Substitutions in a minibinder against a Brevundimonas naejangsanensis thioredoxin family protein

Target, a thioredoxin family protein from Brevundimonas naejangsanensis: ALVLPAVVYPNGHSEFVLGNPQVPAAVVAEPAALERAIKQAAARSRPAMIYFTADWCVICRQMDREVFADGQVVAALQNADLIKVDVTDNTPETRQLMETYRVVGPPTLIFLSPASQEPASTRLVGKTTVSKVLASLDSAQAAR

Starting binder, 63 residues in two helices joined by a loop: EDDEEEDEYLEEFEEYMEQMMRDYLEIENDGDGDDDEDDFKAFYKFYQWFQNRYEDLFKELKN

Here is the predicted structure of the unmutated complex.
Amino acid sequence: ALVLPAVVYPNGHSEFVLGNPQVPAAVVAEPAALERAIKQAAARSRPAMIYFTADWCVICRQMDREVFADGQVVAALQNADLIKVDVTDNTPETRQLMETYRVVGPPTLIFLSPASQEPASTRLVGKTTVSKVLASLDSAQAAR
Amino acid sequence: EDDEEEDEYLEEFEEYMEQMMRDYLEIENDGDGDDDEDDFKAFYKFYQWFQNRYEDLFKELKN
């Protein structure tokens, strides 16, 4: 399988990587790469968490420290594919991604079942919590 | 008013904006200290990014 989305951010990763457990993530900024990452999760029969984020997003940095570094979330994401969508720039590609998924802006978390369906009432917009992320992951995984 | 697609988008837009304003105010009031200048620059970039995107969204909704 071809892995194109492994793009290293220069700005954000050094602080969070050093201080927190790492969760491997595909990082994408264009529609074809996101579709490929979603198909890879489905091929593994795994739920996916799509995280729209940006370098300038203060809330996103706070969530990276408080939510995504949390041990329970890290453990739960071992059984899911984490896909980061980088919308730092307003490119035609990121605008198309946000329009397709009806995302107003970061941070936004979209949860897909192993069959790539978004269960009702699982999307999280804005600052969120460990318990809400875990509940949405549970809902996506239960949809088999 | 009868345009369900426009109503859903406006509602999501308004909810997002209200949530971001609350979230930003909470960060500013926490007063973490050492990163105040970086947080201020990040807010300014959010504002510029959002204004630019907001104008584009209006053009696409009309066309």

The site on the target includes loop residues W56, V87 to N90, R102 to P107 and V125 to K127, along with helical residues V58, I59, R61, Q62, R65, R95, M98 and E99. Nothing here is measured; every structure and outcome is a prediction. Each trial makes substitutions in the template, meaning the best design so far. Substituted residues belong to the binder, and target residues are marked as such.

Trial 1 makes Q19->E + D23->E in helix 1, D32->E in the loop and E60->R in helix 2. The starting binder cannot be placed reliably on the target, so none of its residues has known contacts. One would expect the variant to bind about as tightly as the template, which stays. Its placement is also uncertain, so contacts cannot explain the result.

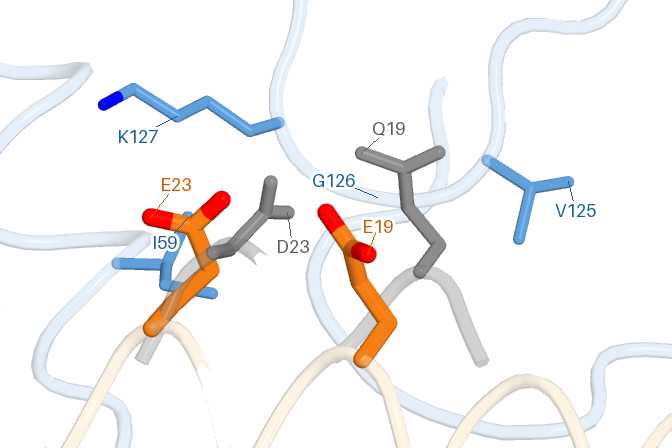
D23->E and Q19->E near target I59, V125, G126 and K127, with old side chains gray, new ones orange and target residues blue. Dashes in these pictures mark polar contacts in a single prediction; the text goes by what most predictions agree on, which may be fewer bonds.

Trial 2 applies E8->N + D23->E + L57->F to the starting binder. The predicted binding outcome, relative to the template, is a wash, and the substitutions are dropped. E23 lies against target I59, G126 and K127 and hydrogen bonds to the K127 backbone, N8 grazes target R102, and F57 finds no lasting partner. These contacts apparently add too little to matter.

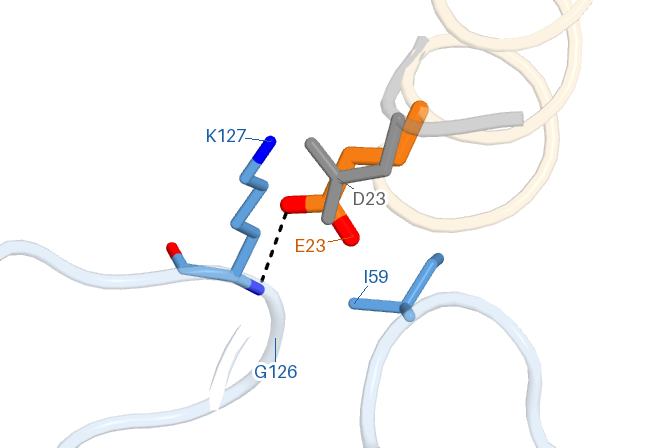
D23->E with target I59, G126 and K127.

Trial 3 tries Y16->W + M20->I, giving helix 1 a larger aromatic ring and a branched aliphatic side chain. Predicted affinity shows no real departure from the template, which is kept. The binder still has no settled position, so the fit of either side chain cannot be judged.

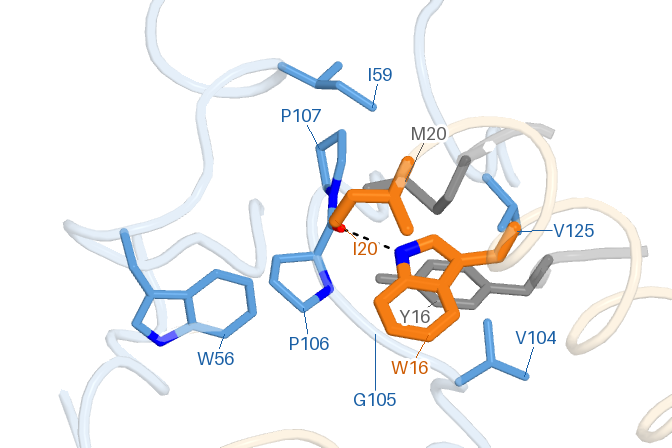
Y16->W and M20->I with target W56, I59, V104 to P107 and V125.

Trial 4 makes Y16->F + D23->E + Y24->E, removing a hydroxyl, lengthening an acid and replacing a ring with a charge. Basically, this pushes predicted binding downward, and the template stays. The loss of aromatic surface at position 24 may contribute, but there is no dependable model of the complex to check this against.

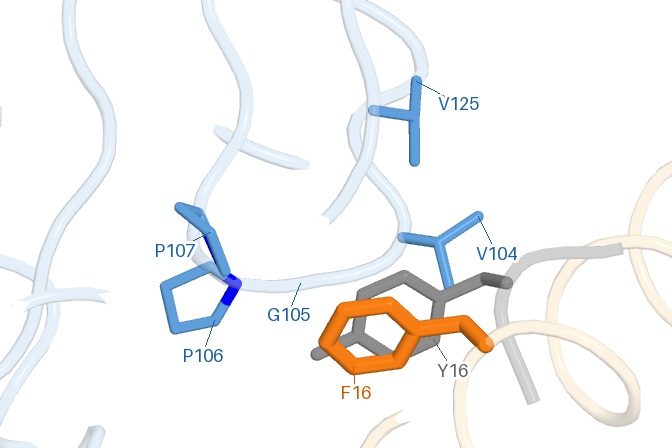
Y16->F with target V104 to P107 and V125.

Trial 5 puts D39->E + R53->E + E60->K into helix 2, lengthening an acid and reversing two charges. Binding is expected to decrease relative to the template, so the variant is set aside. Its placement is unresolved and offers no explanation.

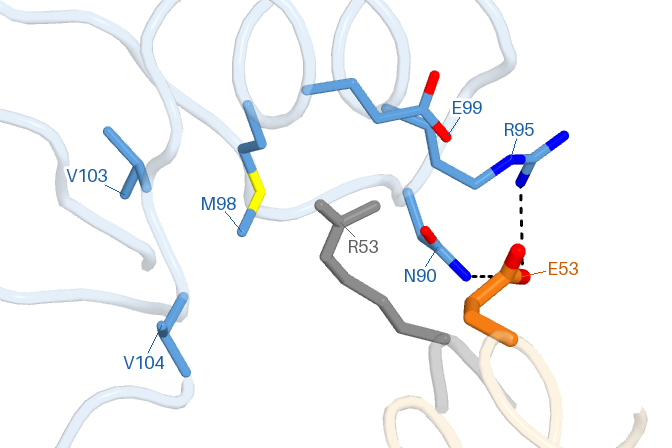
R53->E with target N90, R95, M98, E99, V103 and V104.

Trial 6 makes A42->D + D56->H + E60->K, also in helix 2 of the starting binder. One would expect this variant to bind more tightly than the template, and it becomes the new template. The binder now has a defined position. D42 rests against target W56 and forms a salt bridge with target R61, H56 brushes target R95, and K60 makes no steady contact. Pairing an acid with the target arginine plausibly anchors helix 2, although the three substitutions are not tested apart.

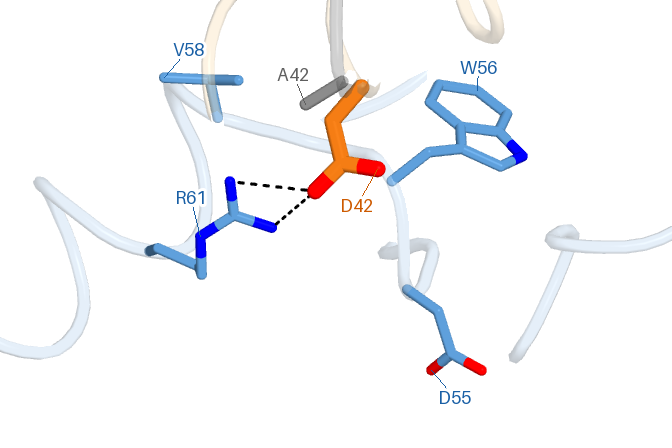
A42->D with target D55, W56, V58 and R61.

Trial 7 makes M20->L + D23->H + D39->N. In the template, M20 sits against target I59 and P107. D23 touches target I59 and K127 and hydrogen bonds to the K127 backbone, while D39 touches target V58 and forms a salt bridge with target R61. The computed binding outcome is a large loss, and the template stays. The variant cannot be placed reliably. A likely cause is the removal of acids that sit beside basic target residues, though altered packing at position 20 could share the blame.

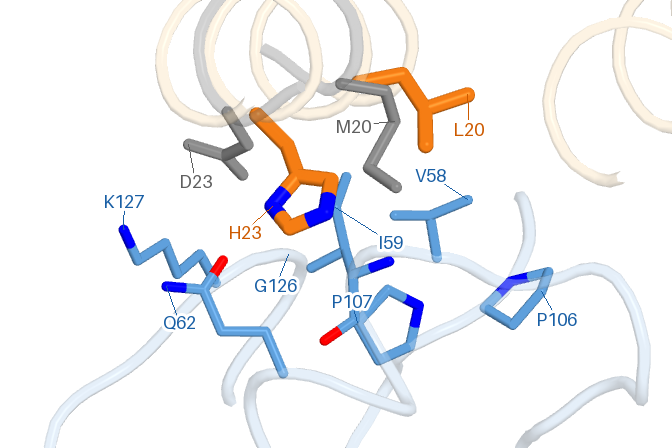
D23->H and M20->L, with the variant overlaid on the template's pose, near target I59, P106, P107 and K127.

Trial 8 makes Y9->T + E26->M + D39->E + H56->N. Y9 leans on target R102, E26 and D39 form salt bridges with target K127 and R61 respectively, and H56 just reaches target R95. Predicted affinity declines from the template, and nothing is carried forward. The new contacts are uncertain. Threonine lacks the reach of tyrosine and methionine cannot form a salt bridge, so either may weaken the hold of helix 1.

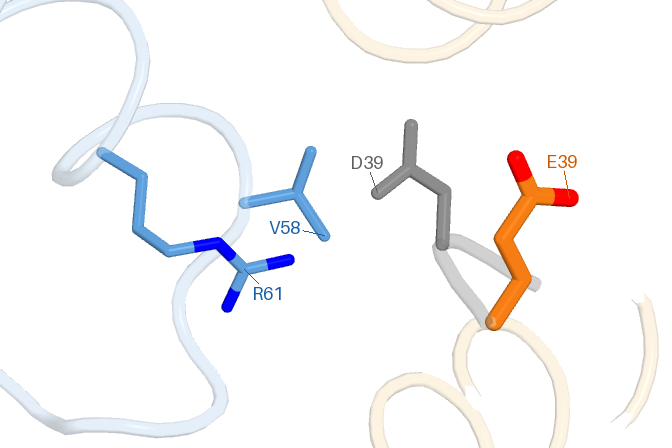
D39->E with target V58 and R61.

Trial 9 makes E12->I + F13->Y + K45->E. E12 forms a salt bridge with target R102, F13 contacts target V104, and K45 lies along target W56. The set pushes modelled binding downward and is discarded. No trustworthy placement emerges. Lysine generally suits a tryptophan face better than glutamate does, which is one possible reason.

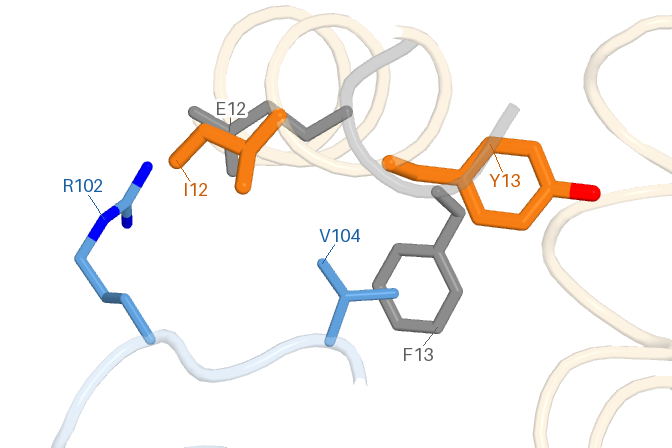
E12->I and F13->Y with target R102 and V104.

Trial 10 makes E12->R + F13->H, again replacing the residues that meet target R102 and V104. Binding is expected to increase greatly relative to the template, and both substitutions are carried forward. H13 keeps the contact with target V104. R12 hydrogen bonds to the backbone of target R102, despite lying near that residue's positive charge.

Elsewhere, E6 gains a salt bridge to target R102, the E5 backbone hydrogen bonds to the same arginine, and Y9 bonds to the backbone of target M98. R53 loses its bond to the backbone of target V104. The benefit may come from this rearrangement, in which the target arginine finds an acidic partner earlier in helix 1.

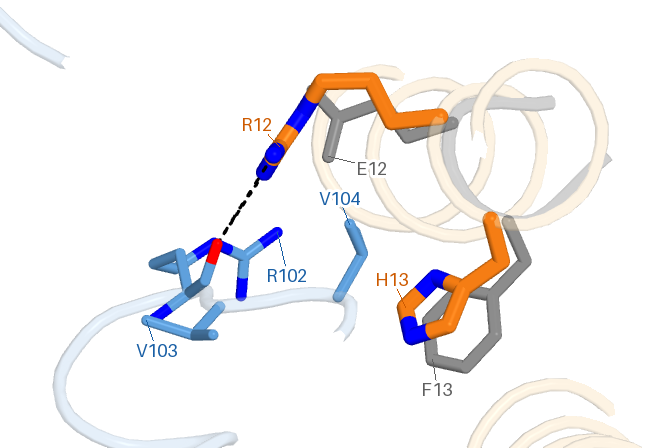
E12->R and F13->H with target R102, V103 and V104.

Trial 11 makes D36->R + F46->Q + Q48->K + R53->V. D36 and Q48 have no lasting target contact, F46 rests on target W56, and R53 touches target M98 and hydrogen bonds to the backbone of target V103. One would expect tighter binding than with the template, and this variant takes its place. Q46 keeps the contact with target W56 and adds a hydrogen bond to the backbone of target P106. V53 still meets target M98, while R36 and K48 stay unengaged.

In helix 1, Q19 and D23 gain hydrogen bonds to the backbones of target V125 and K127 respectively, and I27 reaches target K127. Y9 lets go of target V104, and M20 of target P107. Glutamine may suit position 46 because it both packs and satisfies a backbone polar group, but its share of the gain is not isolated.

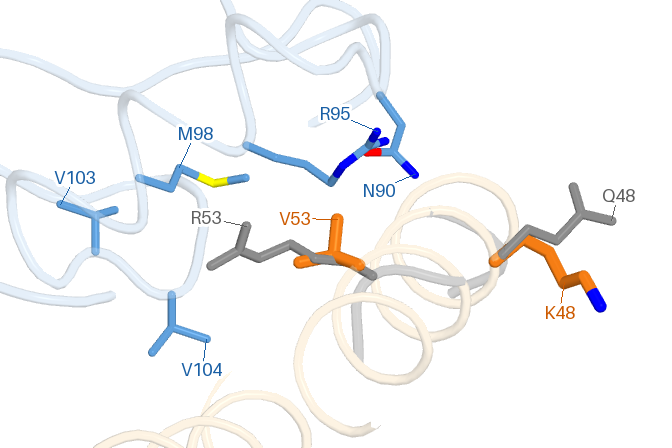
R53->V and Q48->K with target N90, R95, M98, V103 and V104.

Trial 12 makes D23->Y + D32->L + D39->Q + L57->W. D23 engages target I59 and K127, the D32 backbone hydrogen bonds to target R65, D39 pairs with target R61, and L57 touches target E99. The predicted outcome against the template is a heavy loss, so the variant is dropped. It has no reliable position on the target. Removing three acids from beside a basic surface probably hurts, and the bulky new rings may also fit poorly.

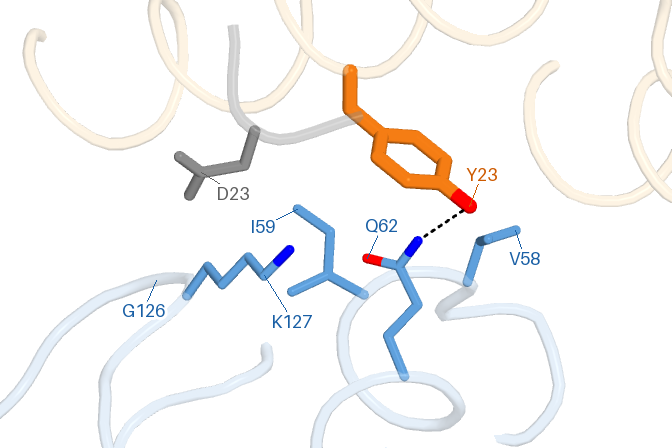
D23->Y with target V58, I59, Q62, G126 and K127.

Trial 13 makes R12->Q + E28->A + F50->V + H56->D. R12 sits near the like charge of target R102, E28 and F50 graze target V58 and V104 respectively, and H56 packs against and hydrogen bonds to target R95. Computed affinity declines steeply from the template, which stays. Q12 only skims target R102 and V104, A28 and V50 lose touch, and D56 forms a salt bridge with target R95. I27 and W49 add contacts with target V58 and N90, but the links from E6 to target R102, M20 to target I59 and D32 to target R65 disappear. Locally better charge matching seems unable to offset losses across the interface.

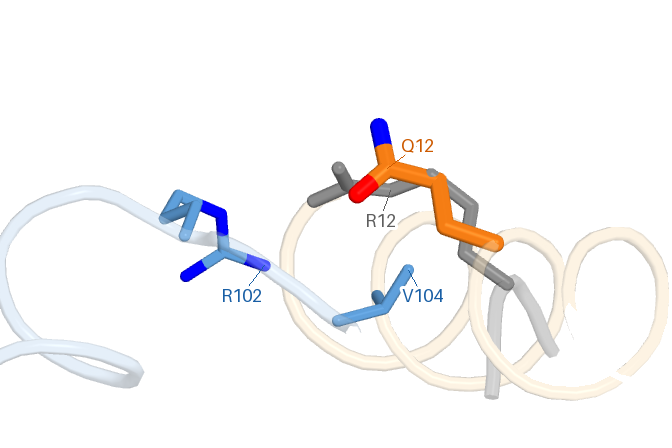
R12->Q with target R102 and V104.

Trial 14 makes E6->D + D23->E + E28->Q + Q46->D. E6 pairs with target R102, D23 and Q46 bond to the backbones of target K127 and P106, and E28 brushes target V58. Basically, the set pushes predicted binding far downward, and the template is kept. No dependable contacts remain to inspect. D23->E also appears in the neutral trials 1 and 2, though on a different template, so the shorter acid at position 6 and the new charge at position 46 are perhaps likelier causes.

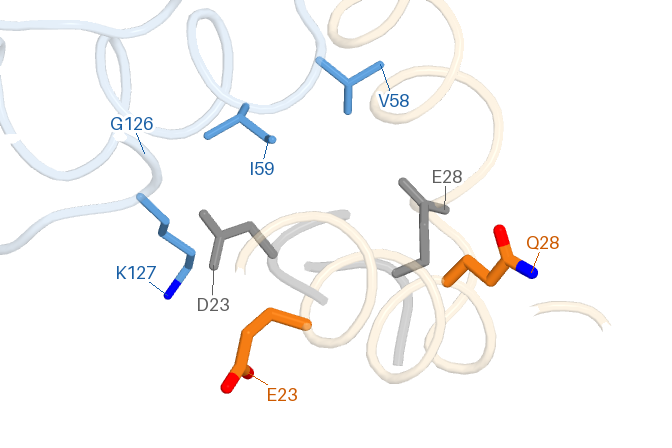
D23->E and E28->Q, with the variant overlaid on the template's pose, near target V58, I59, G126 and K127.

Trial 15 makes R12->E + Y16->H + Q19->Y. R12 lies near target R102, Y16 covers target V104 to P106 and bonds to the P106 backbone, and Q19 bonds to the backbone of target V125. Binding is expected to decrease sharply relative to the template, which stays. E12 merely grazes target V104 and does not recover its earlier salt bridge. H16 keeps the hydrogen bond but no longer packs against target P106. Y19 meets target I59 and G126 and bonds to the backbone of target K127, while D23 and E26 lose their hold on that lysine. The tyrosine may displace these acids, and new packing by Y9, M20 and F50 apparently fails to compensate.

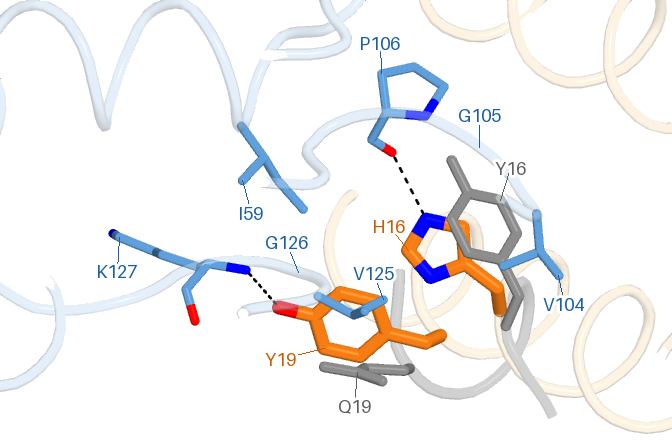
Y16->H and Q19->Y with target I59, V104 to P106 and V125 to K127.

Trial 16 makes H13->F + D23->K + Q46->V + N52->Q. H13 touches target V104, D23 engages target I59 and K127, Q46 engages target W56 and P106, and N52 just reaches target N90. One would expect much weaker binding than with the template, and the variant is dropped. F13 touches target M98 and V104, Q52 hydrogen bonds to target N90, and Y9 and Y16 extend their packing. However, K23 keeps only target I59 and V46 only target W56, and the hydrogen bonds from E5 to target R102 and Q19 to target V125 vanish. Extra packing seems a poor trade for bonds to the target backbone, and K23 may also be repelled by target K127.

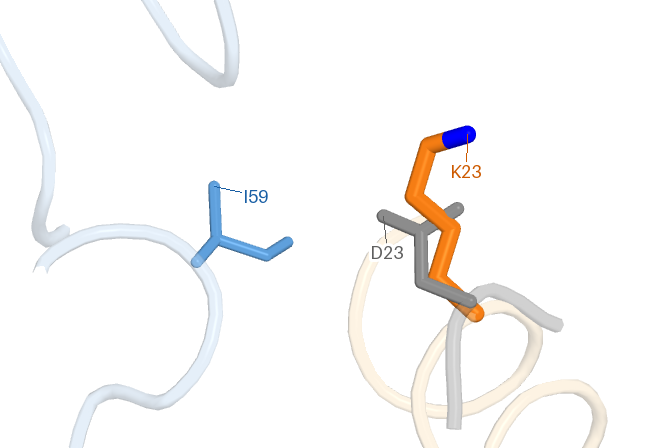
D23->K with target I59, with the template binder overlaid on the variant's pose.

The best design is the trial 11 variant, which has a confidently modelled interface and is predicted to bind far better than the start. It carries E12->R + F13->H + D36->R + A42->D + F46->Q + Q48->K + R53->V + D56->H + E60->K.

Final binder: EDDEEEDEYLERHEEYMEQMMRDYLEIENDGDGDDREDDFKDFYKQYKWFQNVYEHLFKKLKN

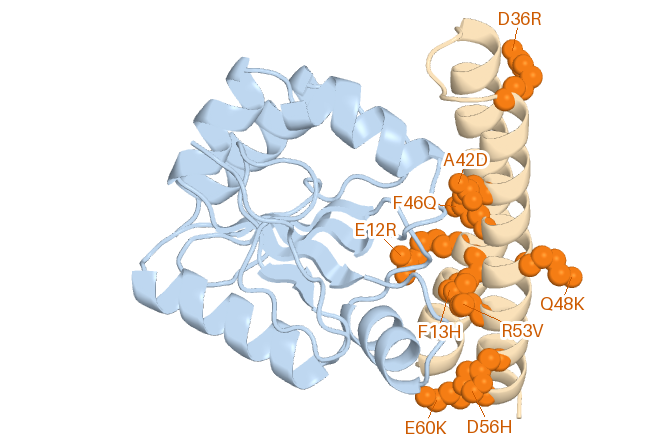
The final complex, with the target pale blue, the binder pale orange and side chains that differ from the start as orange spheres.

The predictions favor a binder that covers the target's nonpolar center while hydrogen bonding to its exposed backbone. Aromatic residues do both: Y9 along target M98 to V103, Y16 over target V104 to P106, and W49 among target W56, V87 and M98. Q19, D23 and Q46 supply polar side chains for the backbones of target V125, K127 and P106. M20, Y24, I27 and V53 provide nonpolar surface for target V58, I59 and M98.

Around this center, the predictions favor acids facing the target's basic residues: E6 for R102, E26 for K127, and D34, D39 and D42 for the patch of R61 and R65. H56 and K60 meet target R95 and E99, and R12 with H13 is favored as a pair despite the nearby like charge. Because every trial combines substitutions, preferences at single positions remain inferences. The predictions argue against removing the acids at positions 23 and 39, crowding position 19, or giving up backbone hydrogen bonds for added packing.